A phenylalanine on a helix is the lone aromatic residue of this site on a DUF4946 domain-containing protein from Pseudomonas. Most of the site lies on strands and loops, and the binder is a nanobody.

Target sequence: MRQAQTRRNGWRWLALAVGTLSALSLAEASMARWPAGWQVSDLPAAQPGQAGAGQRQRAVKLQADGSQALVMEVTRMPLQSGQAVNLEKVLGHMRKLVQIEFLRNGLQTACTSPQPSTTGGLAALETTCTIRQRGAVVMKQTLLAAAGKTSAYSLSYAGLAEAYDASQAEIRAVRESLRFE

Starting nanobody: QVQLQESGGGLVQPGSSLRLSCAASGFTFSDYDMHWVRQAPGKGPEWVSIIYAEIGGTNYATSVKGRFSISRDNPSKTLYLQMNSLRPEDSAVYYCARTKNWWFILLYLRLGKLYRGQGTQVTVSS

The predicted pose of the binder on its target:
């Protein structure tokens, strides 16, 4: 049973090395495990004036025609020593930014009250917004904020309403895979 | 004011190539994902390609993948579409469009609220 490491083992650790060490490296560098077939990108860190040495990853679920069905983003922003994080204010700000753009285009949004969760191993707050055109649901979006000892984290995902609803199992799998600290 | 102006269309034979351009002004071009969308007579608009703002990654509709190539030049605020091996079914008015944040191009198309120029006509006919 010792092959797990070798050479072969090599290949275990080494054979795990050939394929699995690469996978382990990806898992360690990534905050999430994304479903197969999604288009994943590492993006530049947050805007100037923030703790800019953060991490941002976007994953896109594609429709059969190649267009976007659903987008998920995960961010990490390092905190300065003594920096306090108010999750309710952070989440409220995230929601307001989303709502302003949809409102300017004549769409209506309705979001749930902030709901607590445990996500990425941290206490988190989240809200889910329904976006409507003349009463018909056209998009859904979930926003989540969490804070650890040294970093703040966010998870956001949005899709056309039918894609959002159809993707819940994949979304749950991604959420369960999250490692924030 | 946001302005997008497409050019480079024309009448060509099947198998030909064309390069479309889109001149952008009135917004920070480098902040936006840019798209090509096309509309044939009597049909709804069809998404063709995207180039992302940040990393410059690209994607294509399956009907054009391998034949079309999207690119951008941020200093000149210009978007391009290189179209090779043109087919009669590629005939359409081509528009460039922008998206940012959580707006999906398909949502804009569904809502009829796409910011776009007047378009450029491509006609592929033998």
């Amino acid at each position: 049973m010792r092959q797990a490491q070798t050479r072969r083992n090599g290949w275990r650790w080494l054979a795990l090395a050939v394929g699995t060490l690469s996978a382990l490296s990806l898992a360690e560098a990534s905050m999430a495990r994304w479903p197969a077939g999604w288009q994943v990108s590492d993006l530049p860190a947050a805007q100037p004036g923030q703790a800019g040495a953060g991490q941002r990853q976007r994953a896109v679920k594609l429709q059969a025609d190649g267009s976007q069905a659903l987008v998920m983003e995960v961010t990490r922003m390092p905190l300065q020593s003594g920096q306090a994080v108010n999750l309710e204010k952070v989440l409220g700000h995230m929601r307001k930014l989303v709502q302003i753009e949809f409102l300017r285009n004549g769409l209506q949004t309705a979001c749930t009250s902030p709901q607590p969760s445990t996500t990425g191993g941290l206490a988190a707050l989240e809200t889910t917004c329904t976006i409507r055109q003349r009463g018909a649901v056209v998009m859904k979006q979930t926003l989540l904020a969490a804070a650890g000892k040294t970093s703040a984290y966010s998870l956001s995902y949005a899709g056309l309403a039918e894609a959002y609803d159809a993707s819940q199992a994949e979304i749950r799998a991604v959420r369960e895979s999250l490692r924030f600290e | 004011q946001v302005q997008l102006q497409e050019s480079g269309g024309g009448l060509v034979q099947p198998g030909s190539s064309l390069r479309l351009s889109c001149a952008a002004s009135g917004f920070t071009f480098s902040d936006y994902d840019m798209h090509w969308v096309r509309q044939a007579p009597g049909k709804g608009p069809e998404w063709v390609s995207i180039i992302y703002a940040e990393i410059g990654g690209t994607n294509y509709a399956t009907s054009v993948k391998g034949r079309f190539s999207i690119s951008r030049d941020n200093p000149s605020k210009t978007l391009y579409l290189q179209m090779n091996s043109l087919r009669p079914e590629d005939s359409a008015v081509y528009y460039c469009a922008r998206t940012k944040n959580w707006w999906f191009i398909l949502l804009y198309l569904r809502l009829g609220k796409l910011y776009r120029g007047q378009g450029t006509q491509v006609t592929v006919s033998s």

The structures here are computed rather than measured, so read every effect on binding as a prediction. Numbering is sequential along each chain, not by an antibody scheme. Each trial mutates the reference, meaning the best nanobody so far, and is compared with it.

Q: What does W102K do in CDR3?

A: Predicted affinity falls steeply. The tryptophan rests against target V71, whereas the lysine variant cannot be placed reliably. A charged side chain is probably a poor substitute for a broad ring on this nonpolar surface.

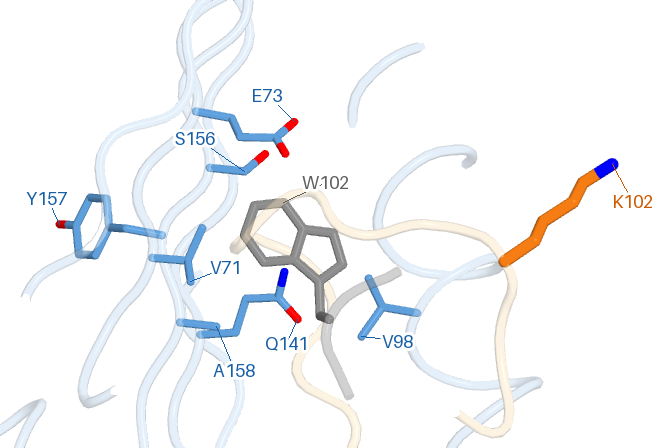
W102K laid onto the reference pose near target V71, E73 and A158, with the old side chain gray, the new one orange and target residues blue. In every panel, a dashed line is a polar contact in that particular model; the discussion ignores those that don't recur across predictions.

Q: How does G57K fare in CDR2?

A: It comes out ahead in the prediction and becomes the reference. Glycine makes no lasting contact, but lysine hydrogen bonds to target S41 and the backbone of V40. Reaching this strand plausibly explains the gain.

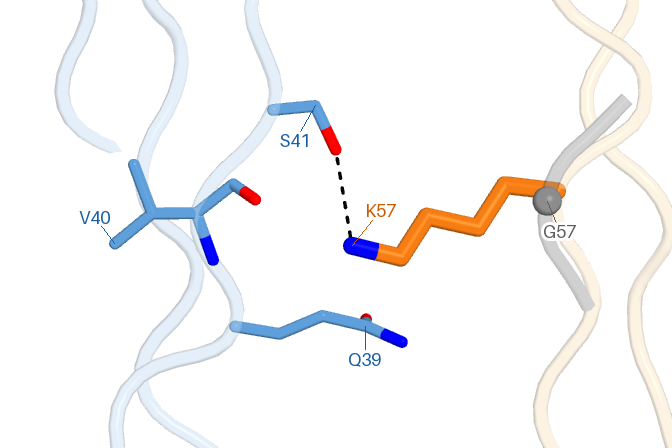
G57K beside target Q39, V40 and S41.

Q: What happens with K57Q plus the CDR3 mutations N101Q and R110F?

A: Predicted affinity drops sharply, and no dependable pose emerges. The mutations remove the lysine that bonds to target V40 and S41, and the arginine that touches target V138 and pairs with E162. Binder N101 has no stable contact in the reference, but the blame cannot be divided.

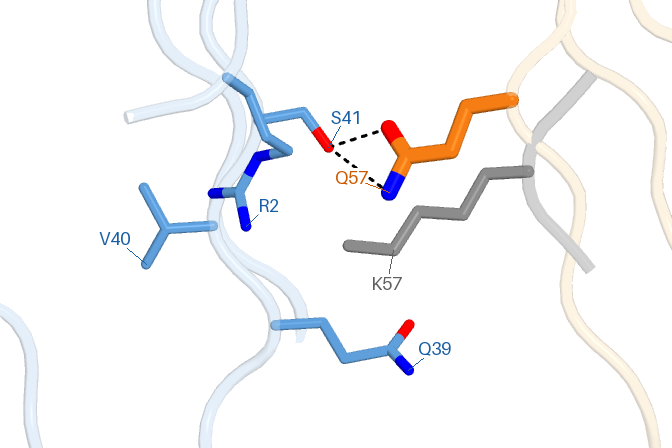
K57Q near target Q39, V40 and S41.

Q: What about Y52E, E54G and K57A, all in CDR2?

A: The variant comes out far behind in the prediction. Position 52 trades a hydrogen bond with target Q68 for contact with L43 and a salt bridge to R58. Meanwhile glycine forfeits the salt bridge to target R56, alanine loses the lysine's hydrogen bonds, and the pose shifts. The new charge pair apparently cannot compensate.

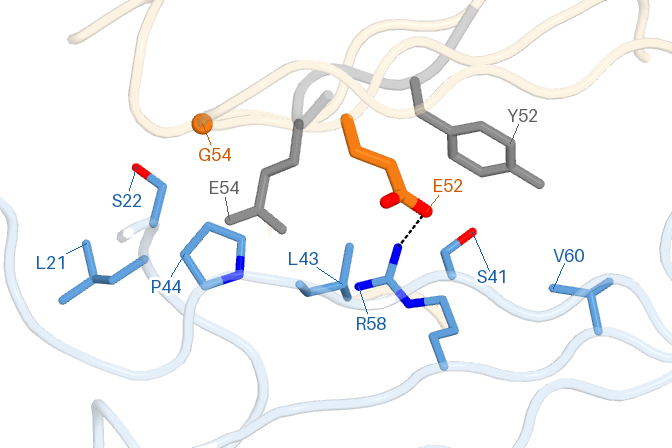
Y52E and E54G with target L43, P44 and R58.

Q: How does K57A do alongside F104Q and L106I in CDR3?

A: Predicted affinity falls a long way. The phenylalanine covers a largely nonpolar patch including target A69, V71 and A158, while glutamine instead bonds to target N105 in a shifted pose. Isoleucine keeps target L160 but loses S67, and alanine gives up the strand hydrogen bonds. Any of these losses could contribute.

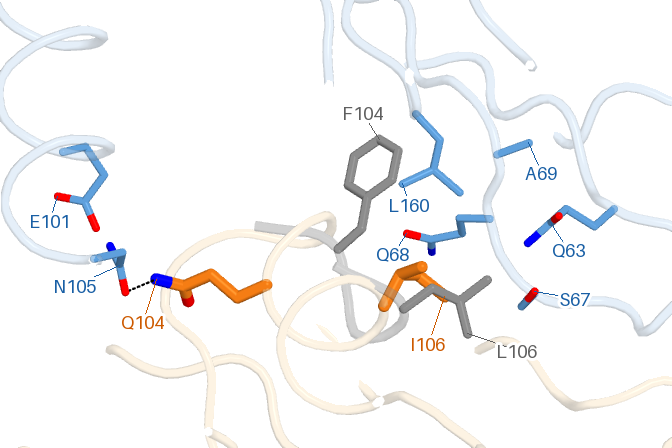
F104Q and L106I among target S67, A69, N105 and L160.

Q: What follows from Y52R and N59R in CDR2, with R110K?

A: This design trails far behind in the prediction. Binder R59 swaps a backbone bond at target G66 for contacts with Q39 and L62, and binder K110 retains the salt bridge to target E162. Binder R52, however, loses target Q68 and sits near target R58, so repulsion is a plausible contributor.

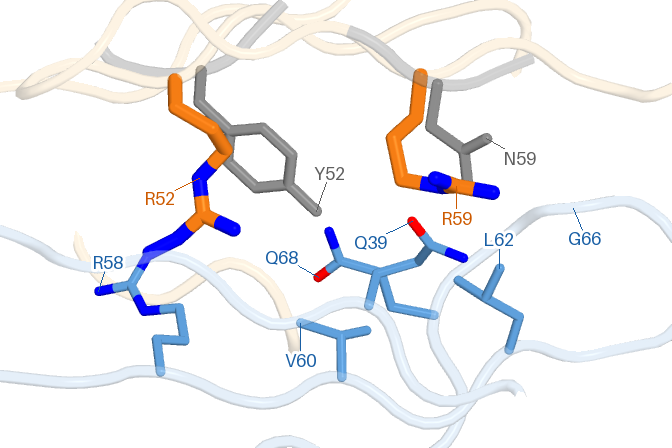
N59R and Y52R near target Q39, R58, L62 and Q68.

Q: And Y52W by itself?

A: Predicted affinity rises, making this the reference. Tyrosine's hydrogen bond to target Q68 gives way to tryptophan lying against target S41, L43 and R58. The larger ring seems to suit that surface, even though binder K57 loses its bond to target V40.

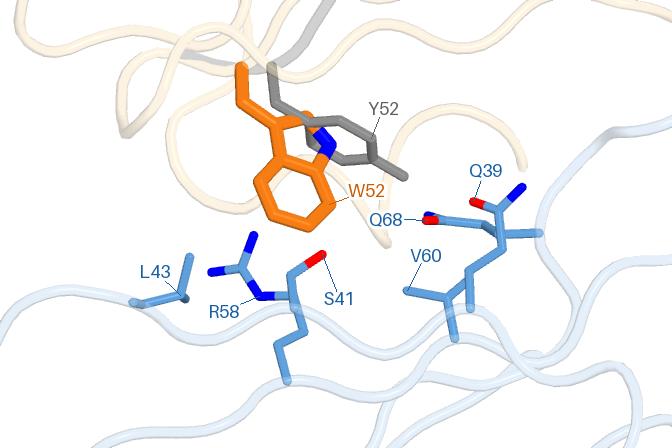
Y52W with target S41, L43, R58 and Q68.

Q: Where do E54Y, K57R and the CDR3 mutation Y108L lead?

A: They come out behind in the prediction. Tyrosine at 54 loses the salt bridge to target R56, arginine bonds to target Q39 instead of S41, and leucine abandons target E101 and N105. The lost polar contacts may outweigh a new salt bridge between binder D33 and target R58.

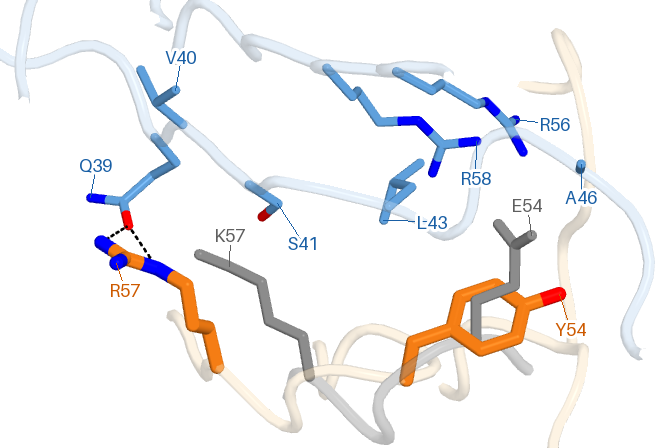
K57R and E54Y near target Q39, S41, L43 and R56.

Q: What do N59W, F104Q and the CDR3 mutation L111G do together?

A: Predicted affinity rises, and all three enter the reference. Where asparagine only grazes the target, tryptophan lies against its Q39, V60 and L62. Glutamine exchanges packing with target E101, F102 and M139 for a hydrogen bond to N105, while glycine lets go of target L107 and Q133.

The pose shifts, bringing binder W102 against target A69, M139 and A158 and separating binder R110 from target E162. Broader tryptophan packing may drive the gain, but no mutation is tested alone.

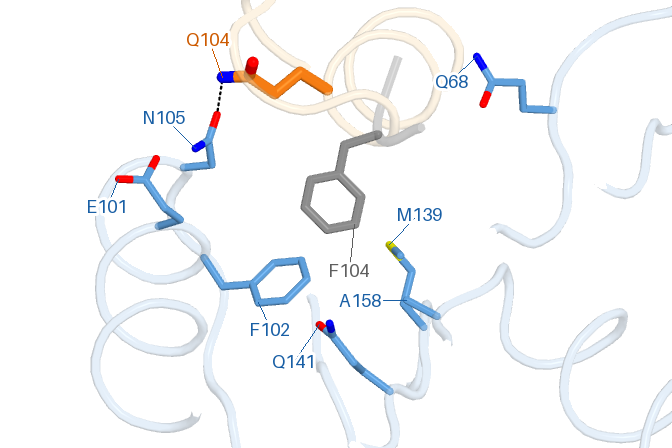
F104Q beside target E101, F102, N105 and M139.

Q: What is the effect of W103F in CDR3?

A: The variant comes out behind in the prediction. Tryptophan spans target E101, F102, N105 and M139, whereas phenylalanine keeps only F102 and M139. The smaller ring seems to cover too little of the helix.

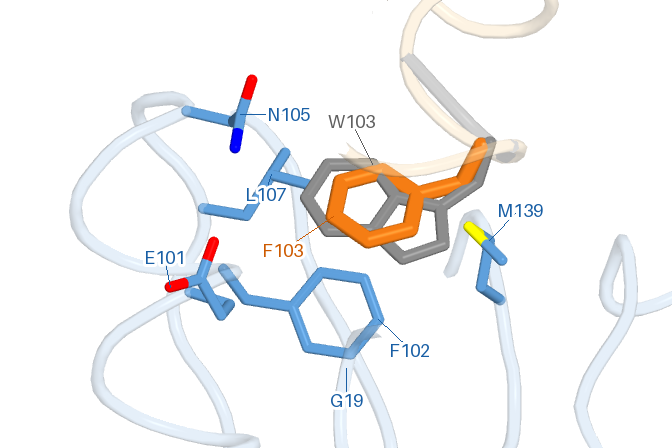
W103F facing target E101, F102, N105 and M139.

Q: And W103V?

A: Predicted affinity falls heavily. Valine also keeps just target F102 and M139, but its neighbors change too: binder N101 loses target E101, binder W102 loses target M139, and binder Q104 switches from target N105 to E101. Bulk here may help position the surrounding loop.

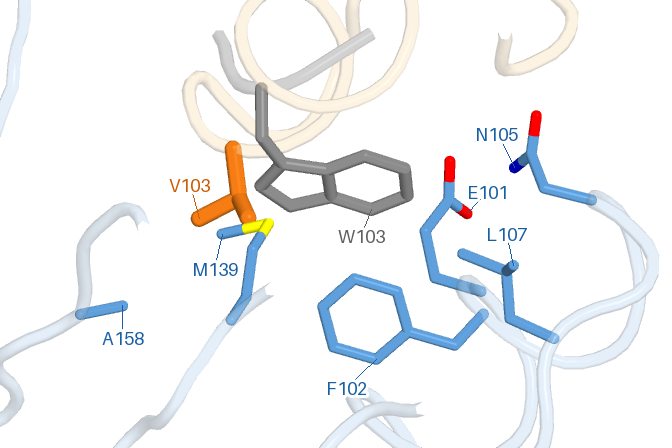
W103V near target E101, F102, N105 and M139.

Q: How does D31T fare in CDR1?

A: Predicted affinity is essentially unchanged, and the reference stays. Neither side chain makes a lasting target contact, which probably explains the indifference.

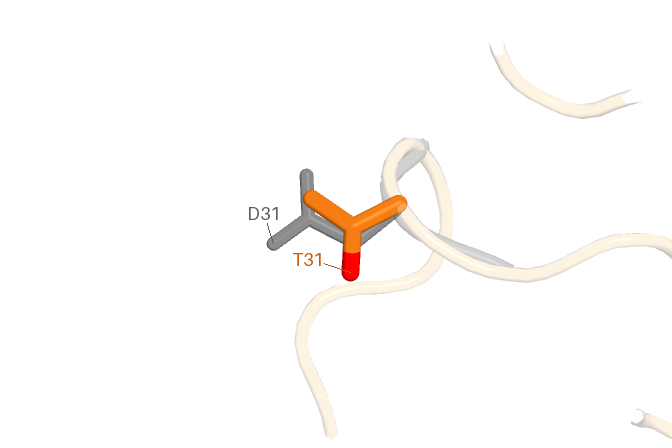
D31T, with no target residue close enough to draw.

Q: What does W52H do?

A: Predicted affinity falls. In this reference, tryptophan covers target S41, L43, R58 and V60, while histidine merely brushes R58. Binder T62 gains hydrogen bonds to the target backbone from A64 to G66, apparently not enough to replace the large ring.

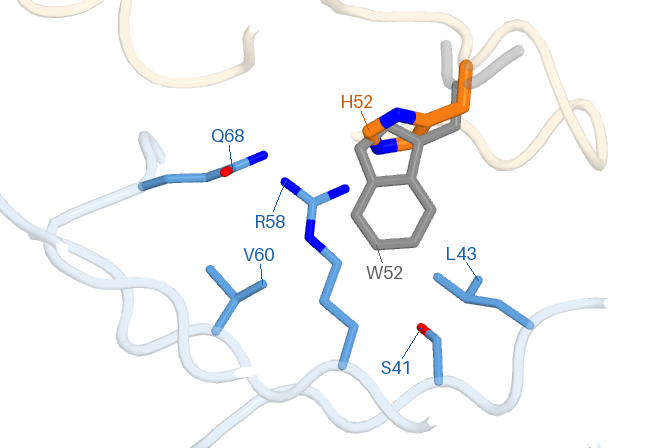
W52H with target S41, L43, R58 and V60.

Q: What about R110Y alone?

A: It lands far behind in the prediction. Arginine now only skims target V138, and tyrosine only skims target Q133 and L160. These contacts do not explain so large a loss.

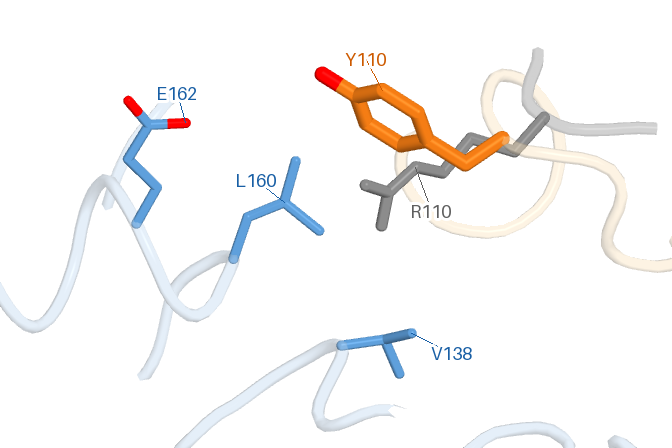
R110Y near target V138, L160 and E162.

Q: What comes of K57N with W102Y and L107S in CDR3?

A: There is a large fall in predicted affinity, with no trustworthy pose to inspect. In the reference, the lysine bonds to target S41, the tryptophan fills the patch around target V71, M139 and A158, and binder L107 meets the target's own L107. Reduced nonpolar packing is a possible cause, though the effects cannot be separated.

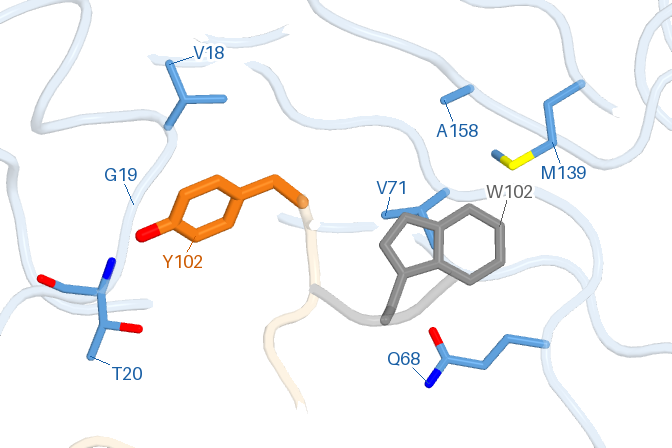
W102Y laid onto the reference pose near target Q68, V71, M139 and A158.

Q: How do N101Q, W103L and L107I fare together?

A: They come out behind in the prediction. Glutamine touches target E101 without asparagine's hydrogen bond, and leucine leaves the helix, contacting target M139 and A158. Isoleucine adds target V138 and M139, but the pose shifts and binder W59 and W102 lose contacts. A looser hold on the helix may be part of the cost.

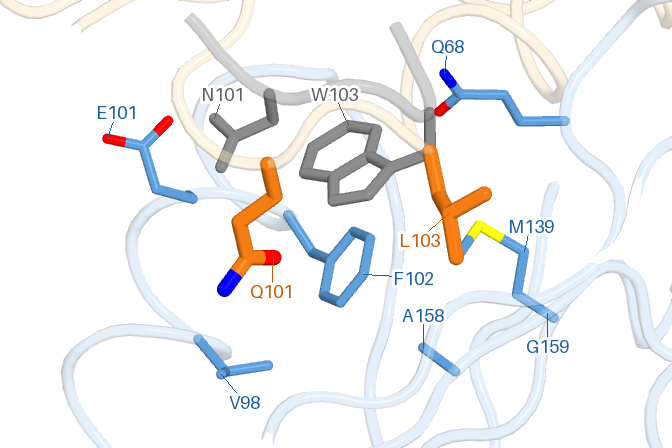
W103L and N101Q among target E101, F102, M139 and A158.

Q: What happens with K57A, W59N and Q104I?

A: Predicted affinity falls. Alanine loses the hydrogen bond to target S41, and isoleucine touches target N105 without bonding to it. Asparagine gives up target V60 but bonds to the backbone of G66, while binder W52 slips off target S41 and L43. The loss may be shared among these changes.

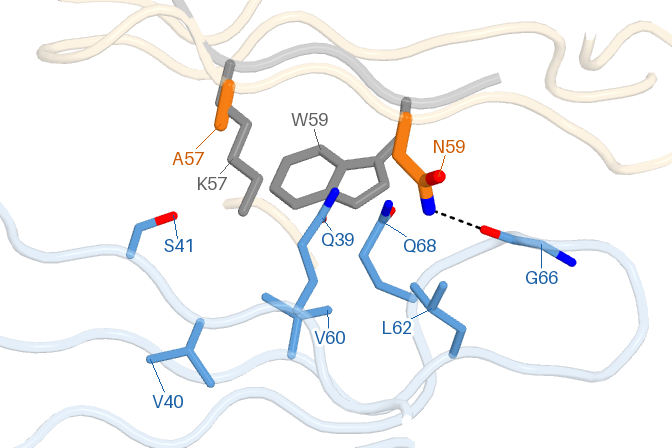
W59N and K57A near target Q39, S41, V60 and G66.

The best design overall is the reference from the ninth trial, carrying Y52W, G57K, N59W, F104Q and L111G. Its predicted affinity is far above that of the start, and its interface is modelled with confidence.

Final nanobody: QVQLQESGGGLVQPGSSLRLSCAASGFTFSDYDMHWVRQAPGKGPEWVSIIWAEIGKTWYATSVKGRFSISRDNPSKTLYLQMNSLRPEDSAVYYCARTKNWWQILLYLRGGKLYRGQGTQVTVSS

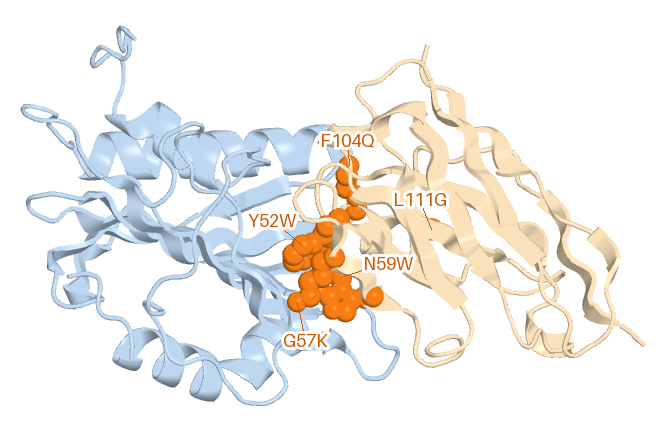
The final complex, with the target pale blue, the binder pale orange and side chains that differ from the start as orange spheres.

Against this target, the predictions favor broad aromatic side chains bordered by polar contacts. In CDR2, that means tryptophan at 52 against target L43 and R58, and lysine at 57 bonding to target S41. Tryptophan at 59 over target V60 and L62, and glutamate at 54 paired with target R56, also fit, though their support comes only from combined mutations.

In CDR3, the predictions favor tryptophan at 102 on the patch around target V71 and A158, and tryptophan at 103 bridging target M139 and the helix bearing F102. Binder N101 and Q104 add hydrogen bonds to that helix, with their separate value untested, and arginine is preferred to tyrosine at 110 for unclear reasons. The changes to avoid are lysine at 102, smaller side chains at 52 or 103, and combinations that put a charge at 52 or strip the polar contacts from 54 and 57.